Engineer: What surface does this nanobody cover on its target, a regulatory protein from Gammaproteobacteria? The target sequence may be just one domain.

Target: MNPVEFAVNAVGGQTAAAKICGKSAVAVWKWVQNGRLPRTEYTGKTKYSKLLAEHSNGRFTEKWLLQAANPDKELV

Starting nanobody: EVKLVESGGGLVQPGGSLRLSCAASGSISDFFSIGWYRQTPGKQRDLVADIIGLVTINYGDSVKGRFTISRDNTKNTVYLQMNSLKPEDTAVYYCYGRLGTYTSYWGQGTQVTVSS

Co-folded model of the target and the binder:
């Protein structure tokens, strides 16, 4: 299970995540398949990770999801 | 690079207990997930228990209620308390840590043997 899939499941699945983020279910499905959020999330133009974290009942934070789902942040 | 080193394995009688430890060379609070897998000869590694995110804990069906995973972030250590051990729990137990989508680490494994 990748970090995006975990976050989507935590808020109730792909349809629920799509409603939370104001996006299509297909867009959310693509995020899950790729294991990352769109580039706009990492530049700060969108706040999908914040919206997902707010609906996660404390299972994760915005910062945690951005770090876990960001390929550039996985470099040590 | 993060190194994971398991300890605490050994031989125990059925019904006994063991506590496994996994010491990480880096901060485990930054991991997407950290936990334990086990492998018997000729089989794939199976999930025993993991911690995902802040509070989410998963157990394999065969160990639920008998095993407890925990962590100490100040010591960068994850624990597996194994109670009511059965012969079918005999396996090599591996610590596994996933940093994110692309990067993960395995320990070298510690043998647990449950036998009369």
């Amino acid at each position: 299970m990748n970090p995006v899939e975990f976050a989507v499941n935590a808020v109730g699945g792909q349809t629920a995540a799509a409603k939370i983020c104001g996006k299509s279910a297909v867009a959310v499905w693509k995020w899950v398949q790729n294991g990352r959020l769109p580039r706009t999330e990492y530049t700060g133009k969108t706040k999908y990770s914040k919206l997902l974290a707010e609906h996660s009942n404390g299972r994760f934070t915005e910062k945690w999801l951005l770090q876990a789902a960001n390929p550039d942040k996985e470099l040590v | 690079e993060v190194k994971l080193v398991e300890s605490g394995g050994g031989l125990v009688q059925p019904g006994g207990s063991l506590r496994l430890s996994c010491a990480a060379s880096g901060s485990i609070s930054d991991f997407f997930s950290i936990g334990w897998y086990r492998q018997t000869p000729g089989k794939q590694r199976d999930l025993v228990a993991d911690i995902i995110g802040l509070v989410t804990i998963n157990y394999g069906d065969s160990v639920k209620g008998r095993f407890t995973i925990s962590r100490d972030n100040t010591k960068n250590t994850v624990y597996l308390q194994m109670n009511s051990l059965k012969p079918e729990d005999t396996a090599v137990y591996y610590c596994y840590g996933r940093l994110g989508t692309y990067t993960s680490y395995w320990g070298q494994g510690t043998q647990v043997t449950v036998s009369s």

Analyst: It covers the target's N-terminus with helical Pro3 and Phe6, the loop around Arg59, the helical stretch from Trp64 to Ala68, and a flank including Gly35 and Glu74. Numbering runs sequentially along each chain, without an antibody scheme. All structures and binding changes here are computer predictions, with nothing measured at the bench.

Engineer: The first candidate has p.Asp30Asn in CDR1 and p.Val55Thr in CDR2. How does it fare?

Analyst: The pair is expected to help and becomes the baseline, the best design so far. Asp30 only grazes the target's Gln67, whereas Asn30 packs against it and forms a hydrogen bond, plausibly because an amide can donate as well as accept. Thr55, like valine, skims the target's Gly58 and Arg59. The binder's Thr101 loses its contacts with Gly35 and Ala68. Neither mutation can be credited alone.

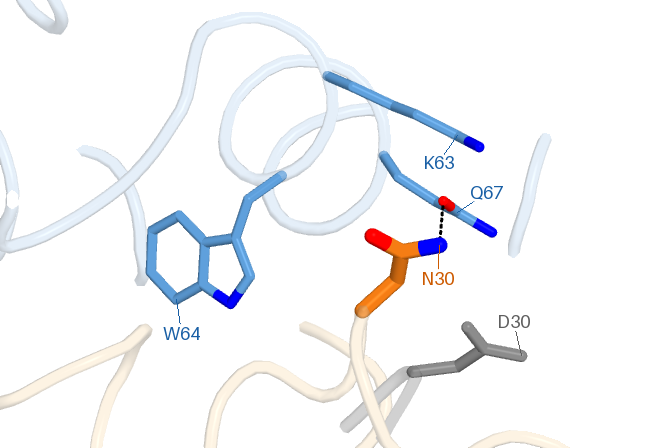
The p.Asp30Asn site with target Lys63, Trp64 and Gln67, showing the old side chain in gray, the new in orange and target residues in blue. In every panel, a dashed line is a polar contact in that particular model; a bond that most other predictions lack is treated as absent in the text.

Engineer: What about p.Gly100Thr in CDR3?

Analyst: That is expected to hurt. Glycine lightly touches the target's Pro3, Ala68 and Glu74, and threonine merely brushes Gln67 and Ala68. Meanwhile the binder's Thr101 and Tyr102 lose their backbone hydrogen bonds to Glu74, and Tyr102 stops packing there.

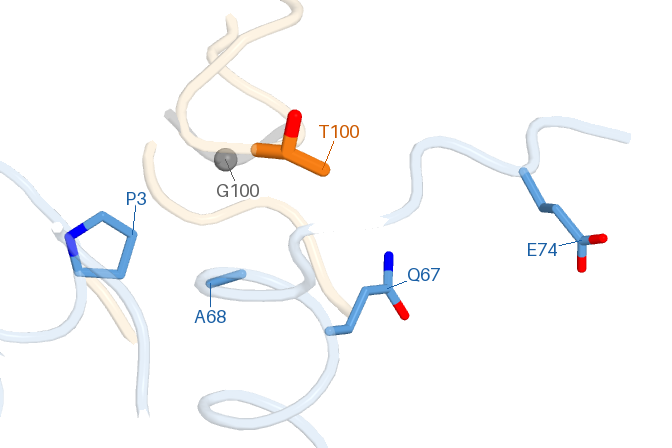
The p.Gly100Thr mutation with target Pro3, Gln67, Ala68 and Glu74.

Engineer: And p.Gly100His?

Analyst: It is expected to hurt badly. Histidine packs against the target's Ala68 and Lys73, but binder residues 101 to 103 all lose their backbone bonds to Glu74. Both replacements suggest that glycine's small size or flexibility lets the loop settle around that glutamate.

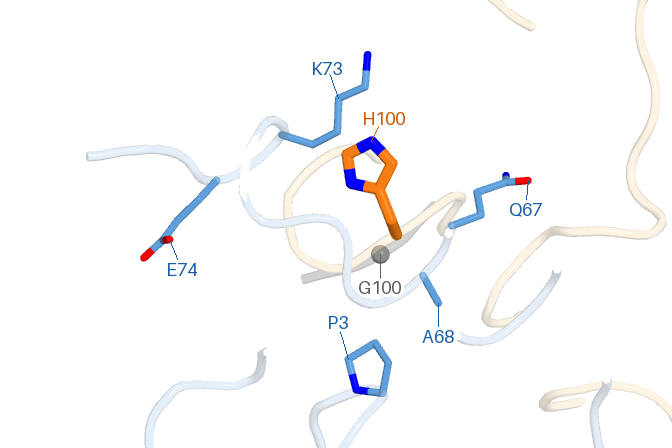
The p.Gly100His mutation with target Pro3, Gln67, Ala68, Lys73 and Glu74.

Engineer: How does p.Phe32Pro in CDR1 do?

Analyst: A large loss of binding is expected. Phe32 nestles among the target's Asn2, Pro3, Phe6 and Trp64, a largely nonpolar patch suited to an aromatic ring. With proline, the binder has no reliable placement. Losing the ring or constraining the backbone could be responsible.

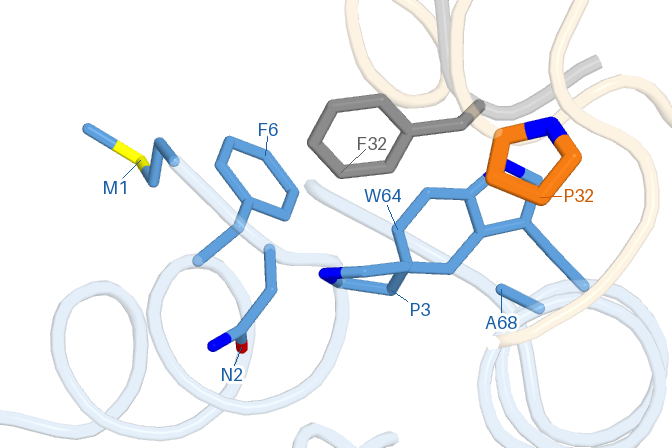
The p.Phe32Pro mutation with target Met1, Asn2, Pro3, Phe6, Trp64 and Ala68.

Engineer: Suppose p.Phe32Met comes with p.Gly53Asn in CDR2?

Analyst: Together they are expected to hurt severely. Methionine is hydrophobic but lacks the flat ring that lies against Phe6 and Trp64, while asparagine adds a side chain where glycine skims the target's Arg59 and Trp64. The binding arrangement becomes uncertain, and the blame cannot be divided.

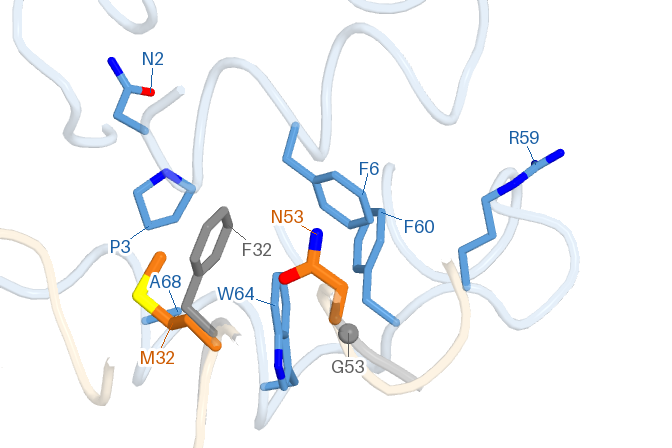
The p.Phe32Met and p.Gly53Asn variant laid onto the earlier design's pose, with target Asn2, Pro3, Phe6, Arg59, Phe60, Trp64 and Ala68.

Engineer: What does p.Gly53Tyr do alone?

Analyst: This too is expected to hurt greatly. Glycine's light touch on Arg59 and Trp64 gives way to a complex that cannot be modelled with confidence. There may be too little room for a bulky ring.

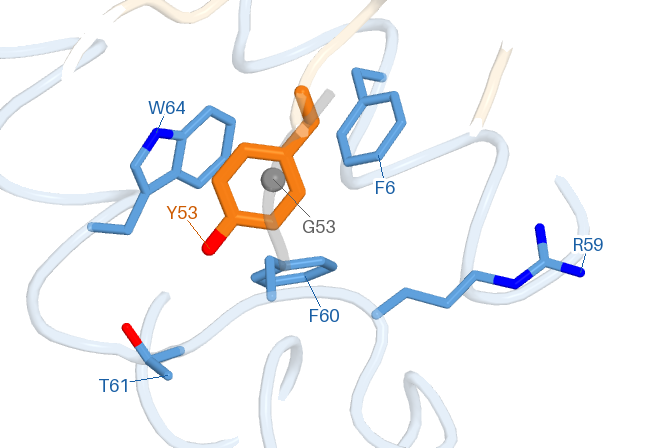
The p.Gly53Tyr mutation with target Phe6, Arg59, Phe60, Thr61 and Trp64.

Engineer: Back in CDR3, what about p.Tyr102Trp?

Analyst: Tryptophan is expected to hurt. It keeps tyrosine's packing and backbone bond with Glu74 and also reaches the target's Pro71, while the binder's Thr101 regains Gly35 and Ala68. The added contacts leave the decline unexplained.

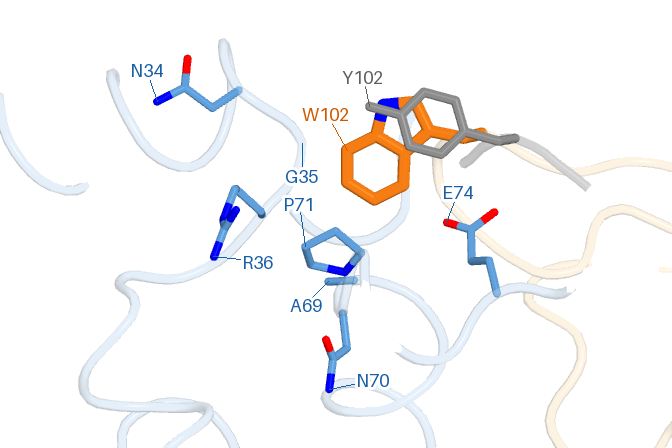
The p.Tyr102Trp mutation with target Asn34, Gly35, Arg36, Ala69, Asn70, Pro71 and Glu74.

Engineer: How about p.Ile52Trp in CDR2 with p.Thr101Arg in CDR3?

Analyst: The combination is expected to hurt a great deal. In the baseline, Ile52 rests on the target's Phe6 and Thr101 bonds to Glu74 through its backbone. The variant finds no dependable pose. Both replacements are much larger, so either might crowd the interface.

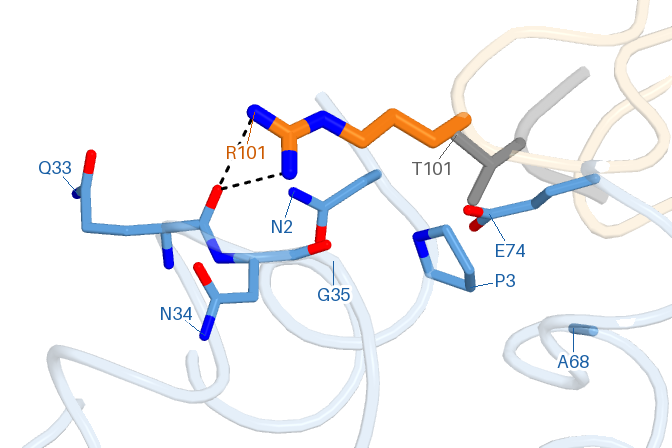
The p.Thr101Arg site with target Asn2, Pro3, Gln33, Asn34, Gly35, Ala68 and Glu74.

Engineer: And the CDR2 neighbors p.Gly53Leu and p.Leu54Phe?

Analyst: They are expected to hurt. Leu53 packs on the target's Phe6 and Trp64, but Phe54 makes no lasting contact, giving up Leu54's backbone bond with Arg59 and its packing on Arg59 and Phe60. The binder's Phe31 also loses its backbone bond to Trp64, and Thr56 leaves Phe6. New contacts with the target's Met1, Asn2 and Gly35 apparently do not compensate.

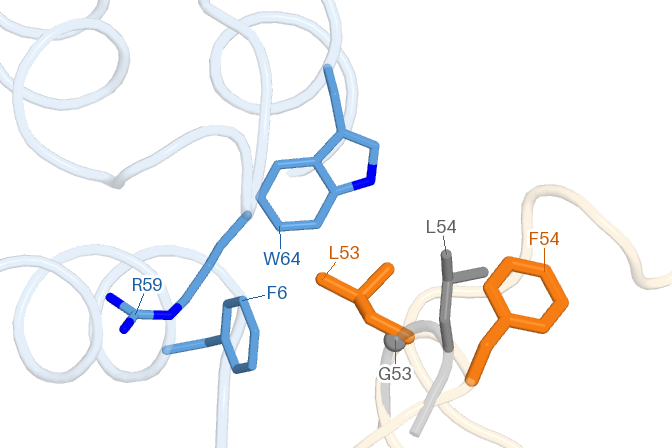
The p.Gly53Leu and p.Leu54Phe mutations, with the old binder laid onto the new pose, beside target Phe6, Arg59 and Trp64.

Engineer: What happens with p.Ser29Arg in CDR1?

Analyst: It is expected to hurt. Serine and arginine both only graze the target's Trp64, and the binder's Thr101 recovers hydrogen bonds to Gly35 and Ala68. Nothing in those contacts accounts for the loss.

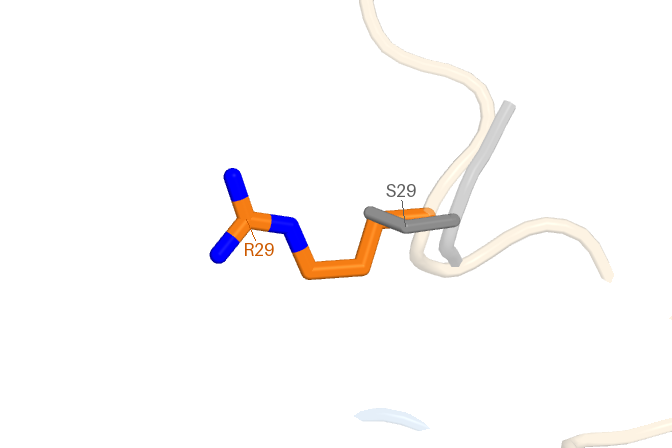
The p.Ser29Arg mutation, with no target residue close enough to draw.

Engineer: And p.Ile52Asn in CDR2?

Analyst: Expect it to hurt heavily. Isoleucine gives the target's Phe6 a hydrophobic partner, and with asparagine no convincing complex emerges. A polar amide is probably a poor match for that ring.

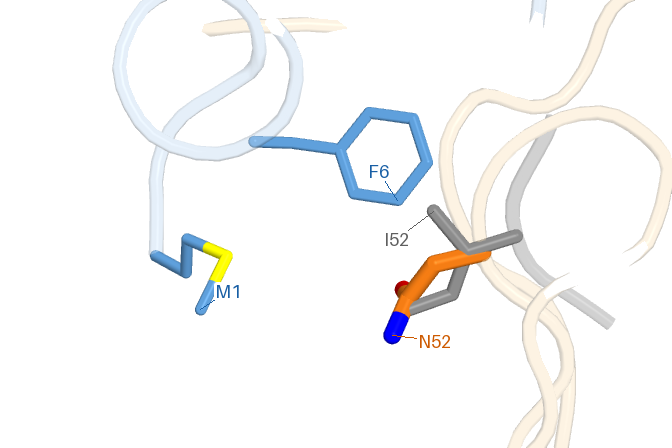
The p.Ile52Asn mutation with target Met1 and Phe6.

Engineer: How does p.Ser29Glu compare?

Analyst: It is expected to help, and this candidate becomes the baseline. Glutamate, like serine, scarcely touches Trp64, so no new contact explains the gain. Since arginine goes the other way, a longer-range preference for negative charge is possible, though that is an inference.

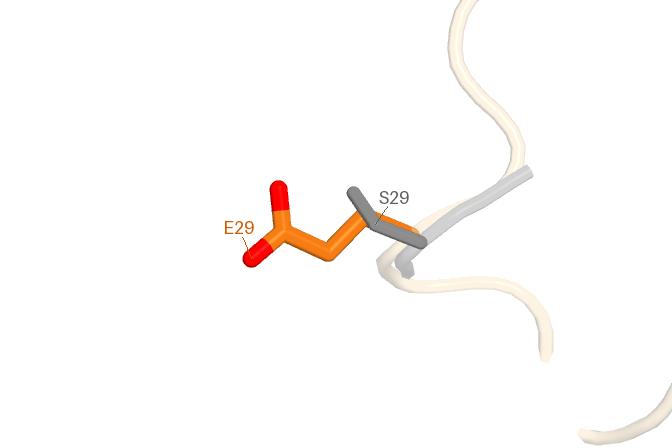
The p.Ser29Glu mutation, with no target residue close enough to draw.

Engineer: What about p.Thr55Ser in CDR2 with p.Tyr102Glu in CDR3?

Analyst: That pair is expected to hurt sharply. Ser55 skims Gly58 and Arg59 as threonine does. Glu102, however, loses tyrosine's contacts with Pro71 and Glu74, and the binder's Thr103 loses a hydrogen bond to Glu74. Repulsion between the glutamates is plausible, although neither mutation appears alone.

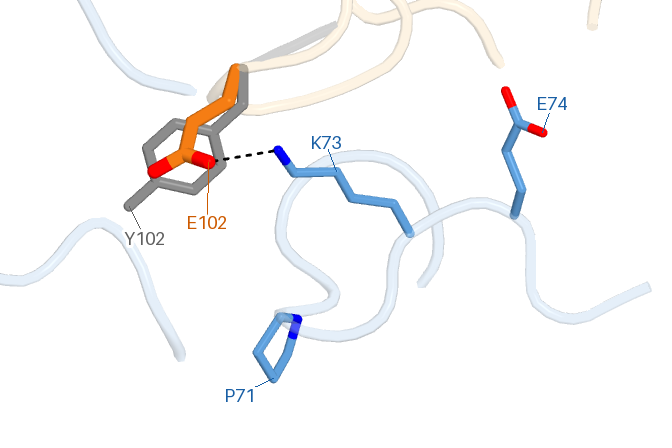
The p.Tyr102Glu site with target Pro71, Lys73 and Glu74.

Engineer: And p.Ile34Val in CDR1?

Analyst: Valine is expected to help, so it joins the baseline. Neither residue keeps steady contact with the target, but the binder's Leu54 shifts its packing from Arg59 to Thr61. The smaller side chain may act indirectly, by changing how the loops sit.

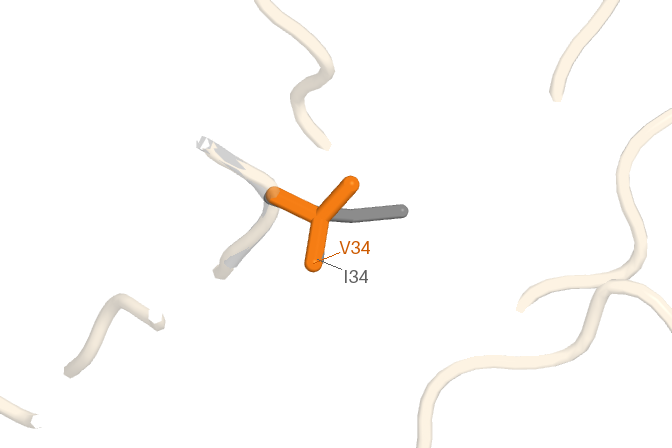
The p.Ile34Val mutation, with no target residue close enough to draw.

Engineer: What if p.Thr56Glu in CDR2 accompanies p.Thr101Arg?

Analyst: This candidate is expected to hurt. Glu56 keeps threonine's packing on Phe6 and adds a salt bridge to the target's Arg59. Arg101 retains the backbone bond to Glu74 and adds a hydrogen bond to the backbone of the target's Asn34, while the binder's Thr103 packs on Glu74. These gains do not explain the result, though partly burying charges can be costly.

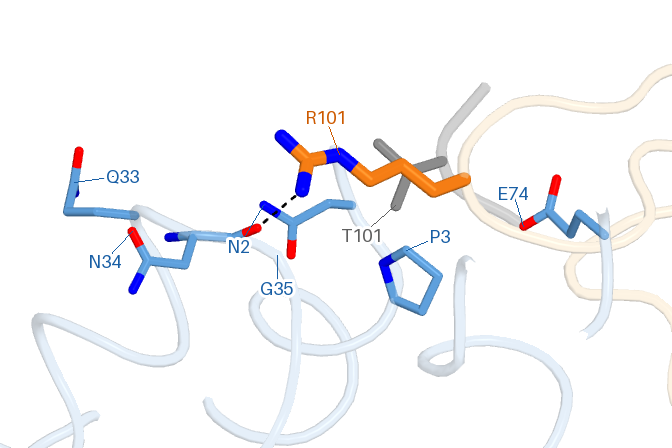
The p.Thr101Arg site with target Asn2, Pro3, Gln33, Asn34, Gly35 and Glu74.

Engineer: And p.Asn30Ile in CDR1 with p.Thr101Arg?

Analyst: They are expected to hurt substantially. Asn30 by now packs on the target's Lys63, Trp64 and Gln67, whereas isoleucine keeps only Gln67. Arg101 again bonds to Asn34 and Glu74, and also packs on Pro3 and Gly35. The lost packing at position 30 may matter, but arginine's share is unknown.

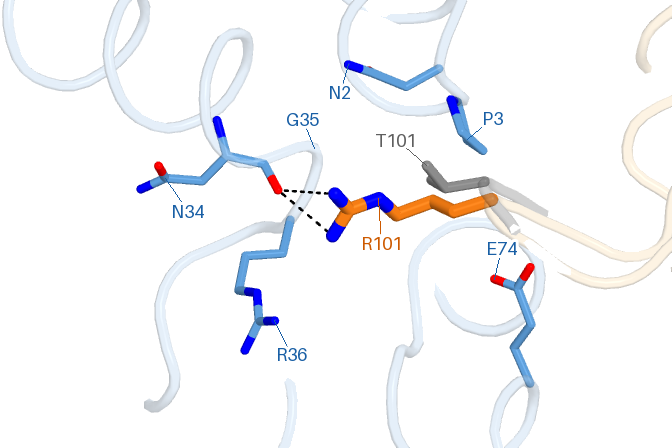
The p.Thr101Arg site with target Asn2, Pro3, Asn34, Gly35, Arg36 and Glu74.

Engineer: What does p.Leu99Gln in CDR3 do?

Analyst: It is expected to make little difference, so the baseline stands. Glutamine packs against Glu74 just as leucine does, suggesting that this contact does not require a hydrophobic side chain.

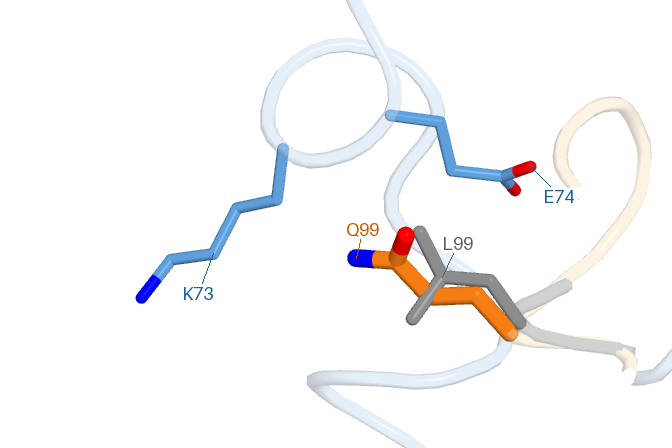
The p.Leu99Gln mutation with target Lys73 and Glu74.

Engineer: How about p.Asn30Val and p.Phe32Trp, both in CDR1?

Analyst: These are expected to hurt markedly. Val30 keeps Lys63 and Gln67 but loses Trp64. Trp32 holds only Pro3, giving up Asn2, Phe6 and Trp64, and the binder's Arg98 loses its hydrogen bond to the backbone of the target's Met1. The larger ring may fit poorly, though valine could contribute too.

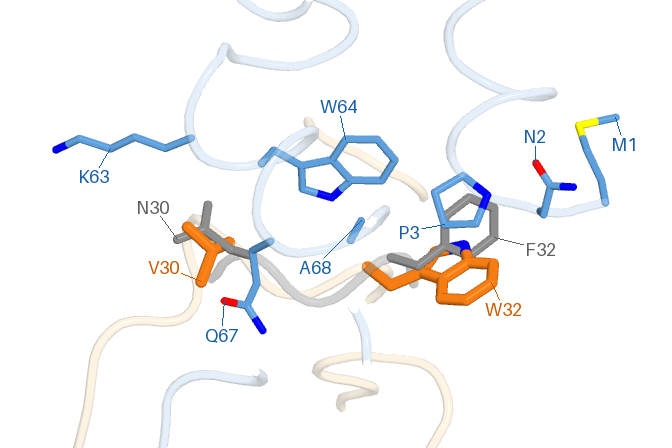
The p.Phe32Trp and p.Asn30Val mutations with target Met1, Asn2, Pro3, Lys63, Trp64, Gln67 and Ala68.

Engineer: Which design comes out best overall?

Analyst: The one carrying p.Ser29Glu, p.Asp30Asn, p.Ile34Val and p.Val55Thr. It is predicted to bind far better than the start, with a confidently modelled interface.

Final nanobody: EVKLVESGGGLVQPGGSLRLSCAASGSIENFFSVGWYRQTPGKQRDLVADIIGLTTINYGDSVKGRFTISRDNTKNTVYLQMNSLKPEDTAVYYCYGRLGTYTSYWGQGTQVTVSS

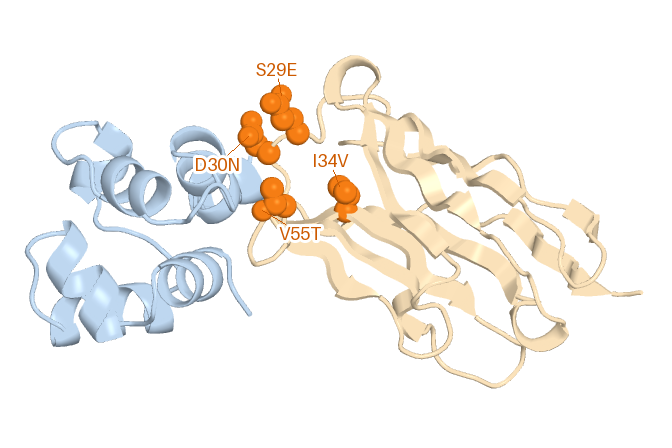
The whole final complex, with the target pale blue, the binder pale orange and side chains that differ from the start as orange spheres.

Engineer: So what does this target want from a binder?

Analyst: The predictions favor hydrophobic cover for the target's Phe6 and Trp64, with the binder's Phe32 against both and Ile52 against Phe6. Around that core, they favor Asn30 beside Lys63, Trp64 and Gln67, and backbone bonds from Phe31 to Trp64 and from Leu54 to Arg59. Thr56 also rests on Phe6, and Arg98 bonds to Met1. In CDR3, they favor Gly100 and Tyr102, with the backbone of residues 101 to 103 holding the target's Glu74, while position 99 accepts leucine or glutamine. Glu29 and Val34 are favored despite little or no direct contact.

The predictions argue against proline at binder position 32, a polar amide at 52, bulk at 53 or 100, arginine at 29 and tryptophan at 102. Arginine at 101 and glutamate at 102 are suspect, though seen only in pairs. Extra contacts alone do not signal better predicted binding, especially when they come at the cost of existing backbone hydrogen bonds.